# Changing a minibinder against a DUF4488 domain-containing protein

The target is a DUF4488 domain-containing protein from Flavobacteriaceae.

Target sequence: MRNIYILFLLTFLSVPLSAQNSLVHIPASKTLVGIWKQTGVTNPRTGEIMDVKSGNYKVINADGTYYTFITWGIENPSKDTGIGQYGTYKVTSENTLVENIVQHTVNPMLNGKNSILKFELIDDNTLMMAWSPNTINWVKERWTRLPLSM

Starting binder sequence: SEKVEEAKMQLGMASSPESLLVFAIMLLRNADDPEYGGFSRDEIEEALREVLKSYVKKLAKNADEFVDIAMREADGEIDIDEAMDELEDILQ

Predicted structure:
Amino acid sequence: MRNIYILFLLTFLSVPLSAQNSLVHIPASKTLVGIWKQTGVTNPRTGEIMDVKSGNYKVINADGTYYTFITWGIENPSKDTGIGQYGTYKVTSENTLVENIVQHTVNPMLNGKNSILKFELIDDNTLMMAWSPNTINWVKERWTRLPLSM
Amino acid sequence: SEKVEEAKMQLGMASSPESLLVFAIMLLRNADDPEYGGFSRDEIEEALREVLKSYVKKLAKNADEFVDIAMREADGEIDIDEAMDELEDILQ
């Protein structure tokens, strides 16, 4: 009940809530939520994923927002870090989501547009994503969860 | 041209420099193929250069080298591992 949540919130500041104690944690592997590093891209000759050293990160938030950022100097990160894009997302099936791109720093023509992505959580810390600008050619990427406690 | 603008839209969806390189190579290797949009090599190059101009200043500054890497891989002069190593160097 809503009143239970309000009372629960008021006691949260001083003691763990009883309902939340029974739900000590939800393993990260059960959600898209997290901070993800791009660790693989499609090999254009074989179609298989190849490893990459990248400074490309994606943050997927529980509130339905996301953003990406890029760090330069992969082994020695530079001061030049920039937001790649940000917006909202909605999961539309067990393996698809739609991003509404609020702002795309690289290509402002994408502002306000939707991007459909296929996804698969391979294991607790590995997310396969695929994007397609034309629904015919799909580019697959491997994203690895940063080892952050949830 | 309308073809160039269409190619820009497609290339600009890439989430990272590495994905941009891969997709650019896919288009270049399949230039003129209707299943890949029917873009000519020249249209792909023009679109890629325009996307790179909008990219973070580091890629925009090295756009000539980025395009050269993509074309040499697409032409078989280097392989994808060599292309990624060269990309890493220009991202330093």

Every structure and effect on binding described here is a computed estimate, plausible perhaps, but never measured.

## 1. Position 92

My budget covers only candidates predicted to bind better. Does arginine in place of the binder's Gln92 qualify?

It doesn't; predicted binding is flat. At the binder's tail, either side chain only grazes the target's Gly73, so the new charge finds no partner. The starting design remains the baseline.

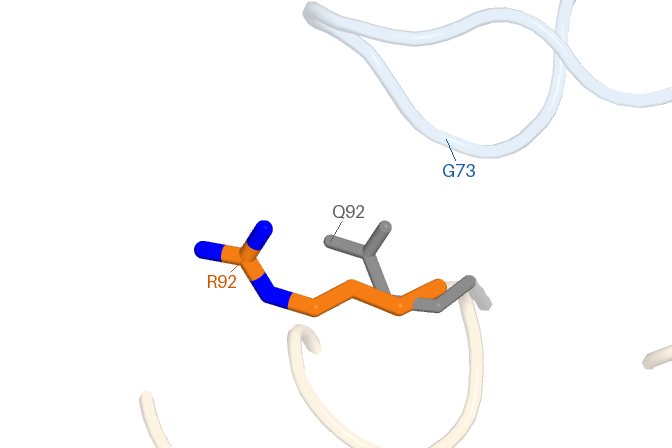
Arginine in place of Gln92 near the target's Gly73, with the old side chain gray, the new one orange and target residues blue. Here and below, any dashes link polar atoms that lie close in one sampled model; the text goes by what most predictions agree on, which may be fewer bonds.

## 2. Position 73

Does glutamine in place of the binder's Glu73 weaken predicted binding?

Yes, it does. Glu73, in helix 4, holds the target's Arg45 through a salt bridge and a backbone hydrogen bond. Glutamine is similar in size but neutral, and keeps no steady contact, which suggests that the charge matters.

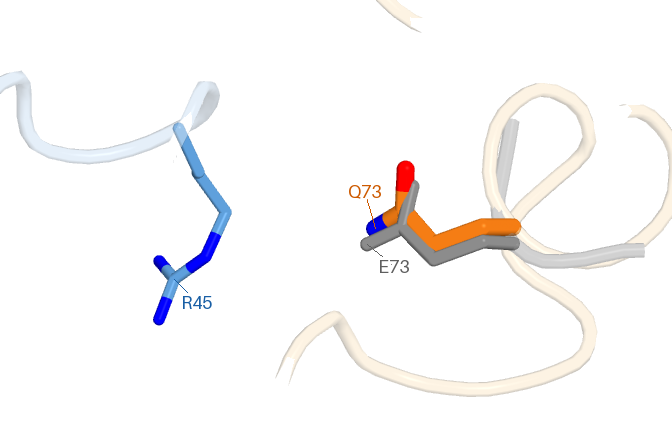
Glutamine in place of Glu73, with the target's Arg45.

## 3. Positions 10 and 14

With phenylalanine in place of its Gln10 and isoleucine in place of its Ala14, would the binder be expected to hold on more firmly?

No, about as firmly as before. Position 10 in helix 1 still rests on the target's Pro133, and position 14 in the following loop on its Trp131. The added hydrophobic bulk reaches nothing new. Elsewhere, binder Lys58 gains a salt bridge to target Asp80, while binder Ser15 loses a hydrogen bond to target Glu141.

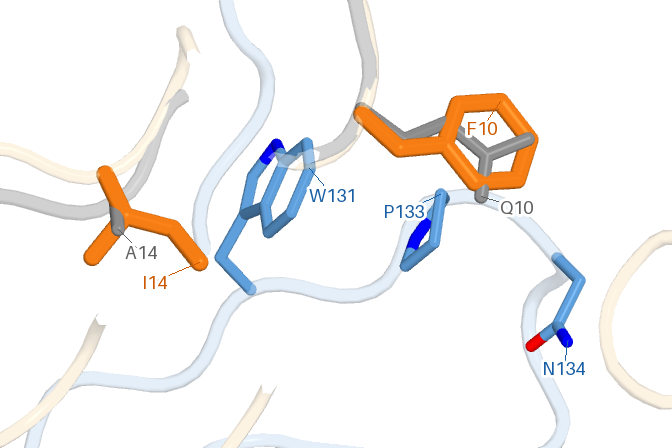
Phenylalanine in place of Gln10 and isoleucine in place of Ala14, with the target's Trp131 and Pro133.

## 4. Position 10

May I ask whether asparagine in place of the binder's Gln10 is bad news?

It is neither good nor bad for predicted binding. The shorter amide lies against the target's Pro133, as glutamine and phenylalanine do, so this contact seems undemanding about size and polarity.

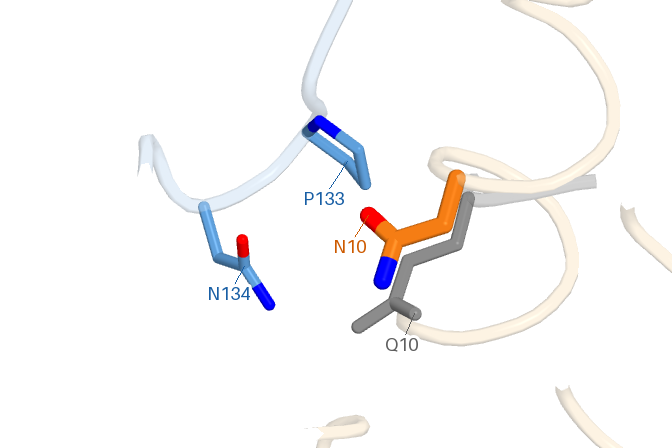
Asparagine in place of Gln10, with the target's Pro133 and Asn134.

## 5. Positions 23 and 80

Does a binder with aspartate in place of Phe23 and leucine in place of Ile80 earn a share of my budget?

It doesn't; predicted binding goes down. From helix 2, Phe23 covers a hydrophobic patch formed by the target's Trp131, Pro133 and Val139. Aspartate reaches only Trp131 and brings a charge that is costly to bury. In helix 5, Leu80 keeps the target's Met50 but trades its Pro44 for Asn43. Losing the ring is a plausible cause, though this pair cannot separate the two changes.

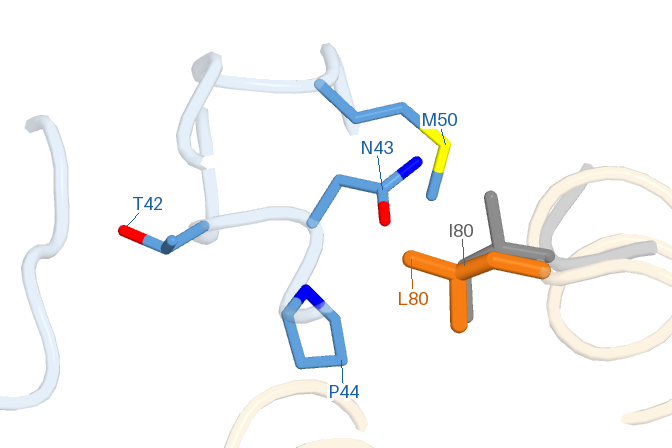
Leucine in place of Ile80, with the target's Asn43, Pro44 and Met50.

## 6. Position 18

Does glutamine in place of the binder's Glu18 weaken modelled binding?

No, it strengthens it. Glu18, early in helix 2, sits against the target's Val52 and Ser54. Glutamine keeps the Val52 contact and forms a hydrogen bond to the target's Asn56. A neutral amide can both donate and accept hydrogen bonds, and sheds water more easily than a carboxylate, which may explain the gain. This candidate becomes the baseline.

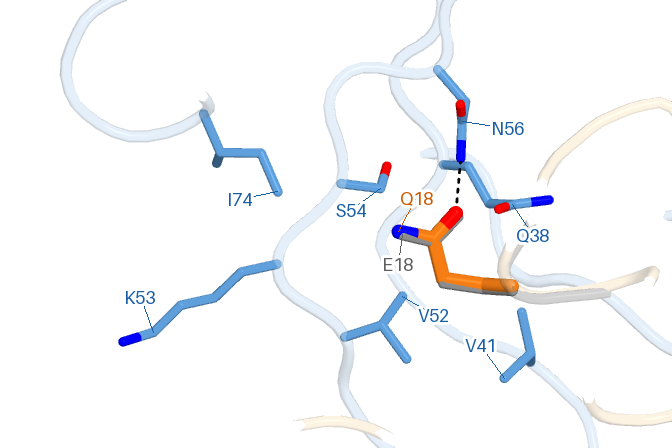
Glutamine in place of Glu18, with the target's Val52, Ser54 and Asn56.

## 7. Positions 18 and 92

Given arginine in place of its Gln18 and asparagine in place of its Gln92, would the binder's predicted grip be firmer?

No, it would be far weaker. Arg18 still meets the target's Val52, but bonds to the backbone of target Lys53 instead of Asn56. Asn92, like glutamine, merely brushes the target's Gly73, Ile74 and Glu75. A long, charged side chain may suit position 18 poorly, although that change is not tested alone.

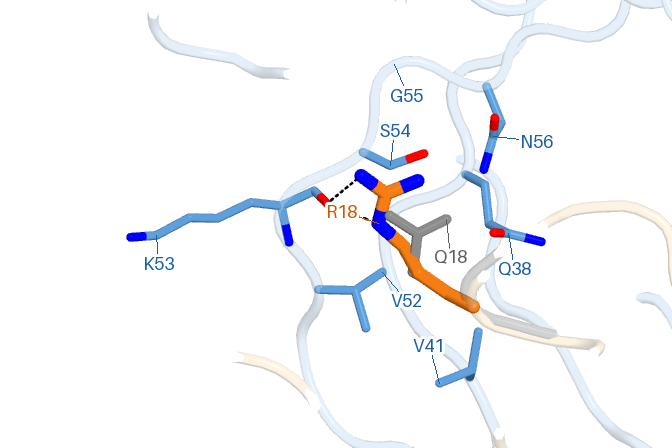
Arginine in place of Gln18, with the target's Val52, Lys53 and Asn56.

## 8. Position 22

If you don't mind my asking, is alanine in place of the binder's Val22 bad news?

Yes, predicted binding falls. Val22 in helix 2 fits against the target's Val41 and Thr42, which alanine's methyl group hardly reaches. Binder Ser19 also loses its hydrogen bond to target Gln38. In this baseline, valine appears to help seat the helix.

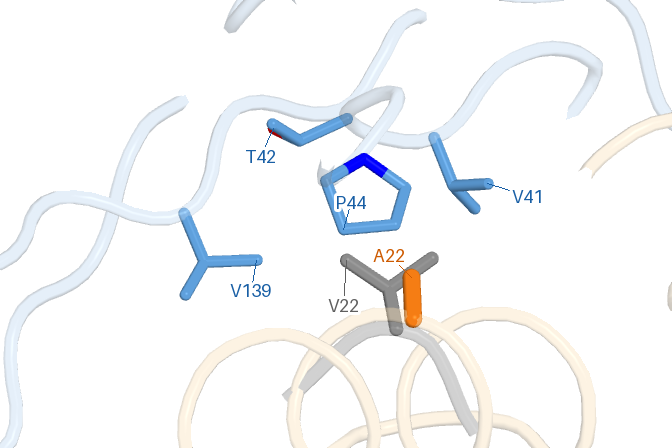
Alanine in place of Val22, with the target's Val41, Thr42 and Pro44.

## 9. Position 23

I can pay only for predicted improvements. Does asparagine in place of the binder's Phe23 qualify?

It doesn't; computed binding drops. Asparagine touches the target's Trp131 but gives up its Pro133 and Val139. Since a neutral residue also fares poorly here, the likely problem is the loss of hydrophobic cover, even without aspartate's charge.

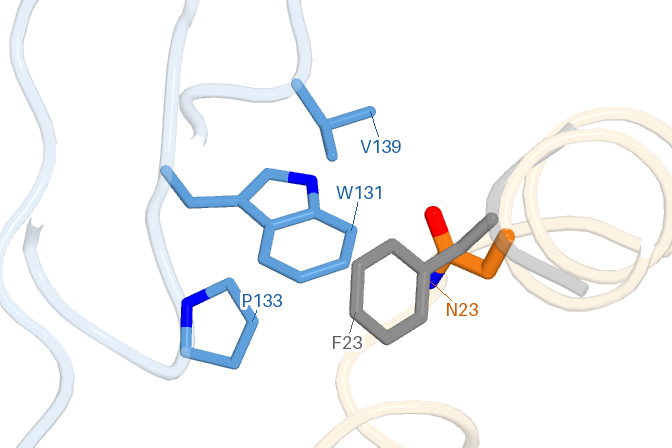
Asparagine in place of Phe23, with the target's Trp131, Pro133 and Val139.

## 10. Positions 25 and 35

Do methionine in place of the binder's Ile25 and aspartate in place of its Glu35 weaken predicted binding?

Yes, they do. Branched Ile25 in helix 2 leans on the target's Pro44, whereas the more flexible methionine makes no lasting contact. Either acid at loop position 35 only skims the target's Ile136 and Asn137. The lost proline contact may be responsible, but neither change is isolated.

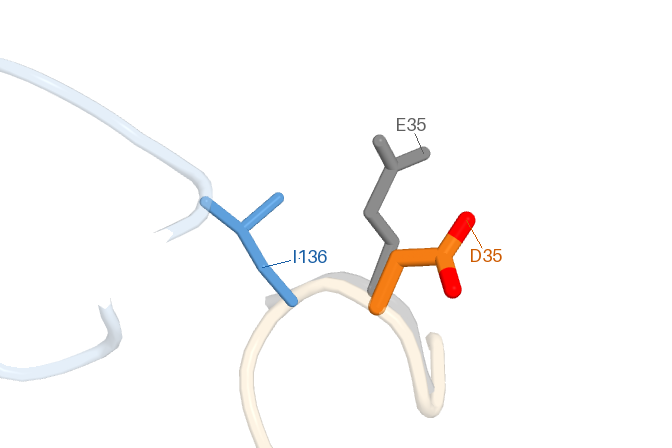
Aspartate in place of Glu35, with the target's Ile136.

## 11. Position 26

If the binder carried isoleucine in place of Met26, would it be expected to hold the target more firmly?

No, less firmly. Both side chains reach from helix 2 to the target's Pro44, so the contacts do not explain the decline.

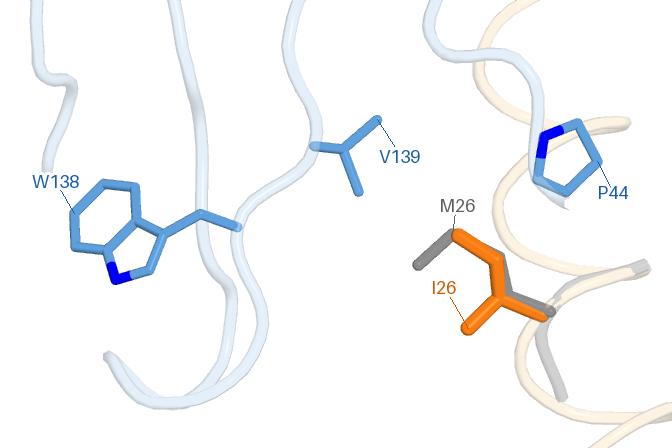
Isoleucine in place of Met26, with the target's Pro44, Trp138 and Val139.

## 12. Positions 22 and 23

Might I ask whether isoleucine in place of the binder's Val22, with leucine in place of its Phe23, is bad news?

Yes, it is bad news for predicted binding. Ile22 adds the target's Pro44 to valine's contacts, while Leu23 keeps the target's Trp131 and Pro133 but misses Val139. Both changes preserve hydrophobic character, so shape probably matters at one or both sites.

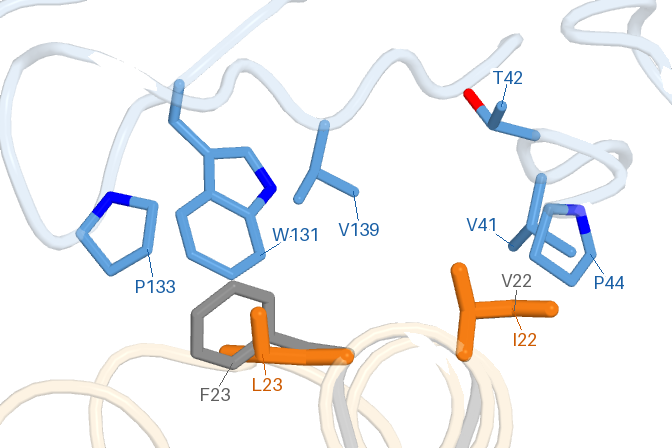
Isoleucine in place of Val22 and leucine in place of Phe23, with the target's Pro44, Trp131, Pro133 and Val139.

## 13. Position 73

Now that the binder carries Gln18, does glutamine in place of its Glu73 merit my budget?

It doesn't; predicted binding goes down again. The salt bridge to the target's Arg45 disappears, leaving only a glancing touch on that arginine and the adjacent Pro44. The same result in two backgrounds strengthens the case for a negative charge here.

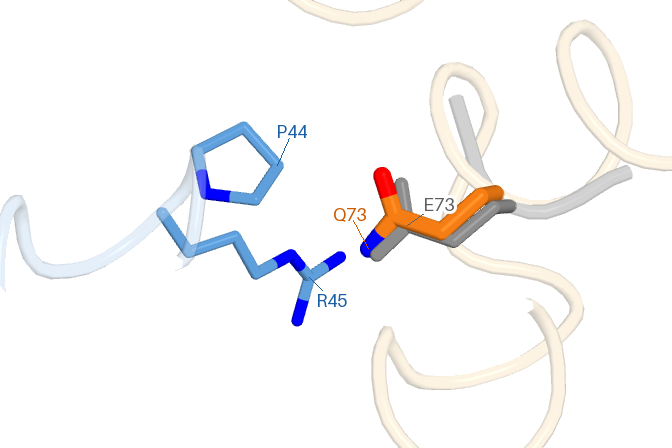
Glutamine in place of Glu73, with the target's Pro44 and Arg45.

## 14. Position 56

Does tyrosine in place of the binder's Val56 weaken computed binding?

No, it strengthens it. From the loop after helix 3, valine touches only the target's Trp72, while tyrosine also reaches its Ile70. Broader hydrophobic contact may outweigh the loss of links from binder Gly12 to target His104 and from binder Ser54 to target Val106. Tyr56 joins Gln18 in the baseline.

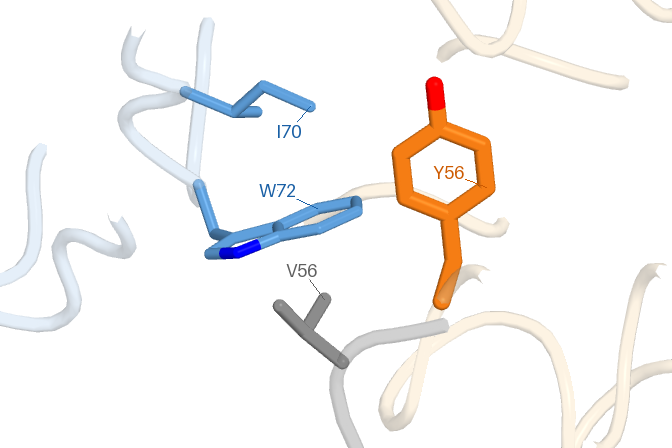
Tyrosine in place of Val56, with the target's Ile70 and Trp72.

## 15. Positions 23 and 29

With methionine in place of both its Phe23 and its Arg29, would the binder be predicted to cling more firmly?

No, about as firmly as the baseline. Met23 keeps the target's Trp131 and Pro133 but loses Val139. In helix 2, Met29 lies against the target's Arg45 as arginine does, without bringing positive charges together. A loss and a gain may cancel, or both changes may be harmless. Neither is kept.

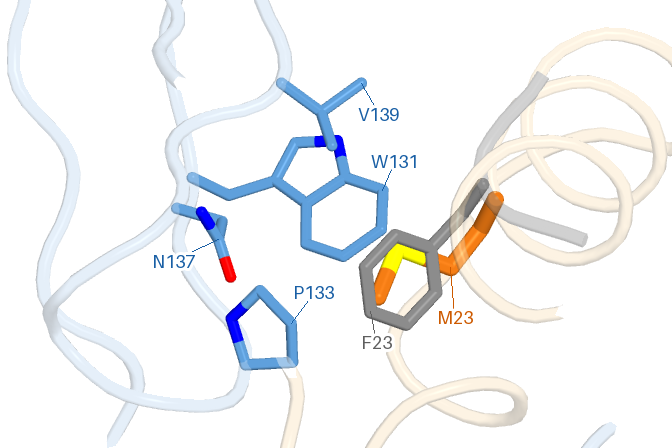
Methionine in place of Phe23, with the target's Trp131, Pro133 and Val139.

## 16. Position 26

Could you tell me whether tryptophan in place of the binder's Met26 is bad news?

It is neither good nor bad in the predictions. Tryptophan retains the target's Pro44 and extends to its Asn137. There seems to be room for a large ring but no reward for it, so Met26 stays.

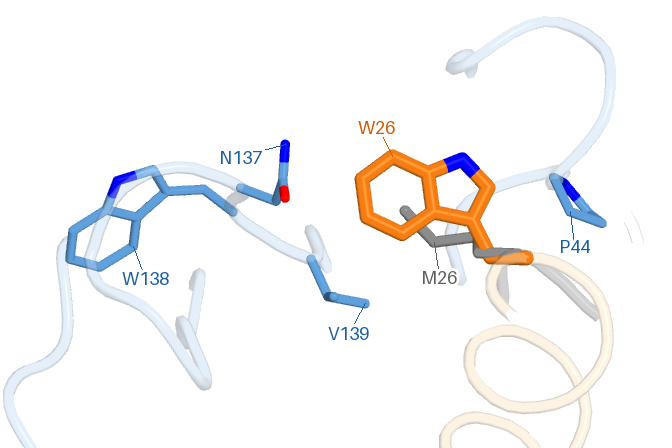
Tryptophan in place of Met26, with the target's Pro44 and Asn137.

## 17. Positions 22 and 56

My budget is reserved for predicted gains. Does a binder with alanine in place of Val22 and proline in place of Tyr56 qualify?

It qualifies; predicted binding goes up. Ala22 scarcely reaches the target's Val41, Thr42 and Pro44, and Pro56 keeps the target's Trp72 but loses Ile70. The new contacts lie elsewhere: binder Ser54 regains target Val106, binder Tyr55 settles on target Trp72, and binder Met84 meets target Met50.

Proline restricts the backbone and may hold its loop neighbors in a useful position. Alanine alone lowers predicted binding in candidate 8, but that baseline differs and proline is never tested alone, so the gain belongs to the pair. Both changes are kept.

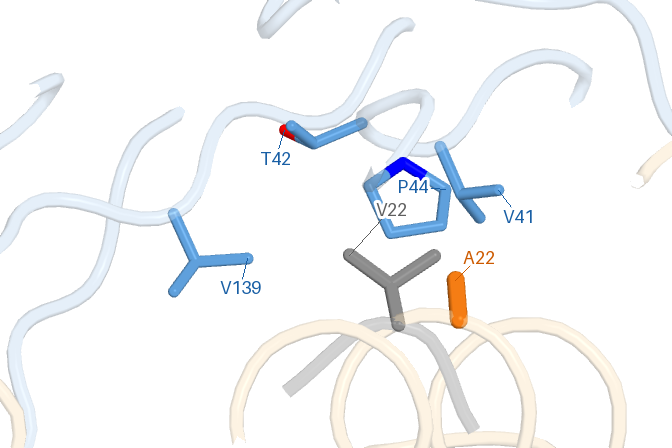
Alanine in place of Val22, with the target's Val41, Thr42 and Pro44.

## What the predictions favor

Candidate 17 is the best design overall and is predicted to bind far better than the start. It carries glutamine in place of Glu18, alanine in place of Val22 and proline in place of Val56.

Final binder sequence: SEKVEEAKMQLGMASSPQSLLAFAIMLLRNADDPEYGGFSRDEIEEALREVLKSYPKKLAKNADEFVDIAMREADGEIDIDEAMDELEDILQ

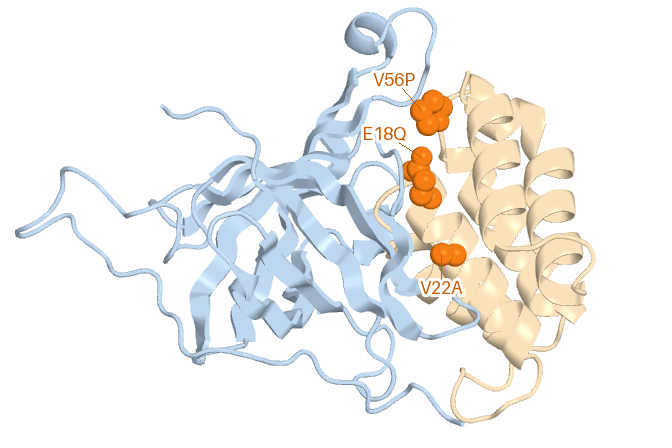
The final complex, with the target pale blue, the binder pale orange and the side chains that differ from the start as orange spheres.

The predictions favor a binder that covers the target's hydrophobic patches. Binder Phe23 spans the target's Trp131, Pro133 and Val139, which no replacement tried there manages. Binder Ile25 and Met26 rest on target Pro44, with tryptophan tolerated at 26. Against target Trp72, binder position 56 does better with tyrosine than valine, and better still with proline when paired with Ala22.

Among the binder's polar positions, the predictions favor glutamate at 73, opposite target Arg45, and neutral glutamine at 18. In the final design Gln18 bonds to the backbone of target Lys53, as Arg18 does in candidate 7, so its advantage may lie in neutrality and fit more than in any one bond. Binder positions 10 and 92 appear permissive.

The changes to avoid in the binder, on these predictions, are small polar residues at 23, a charge at 18, loss of the charge at 73, isoleucine at 26, and alanine at 22 while position 56 is still valine.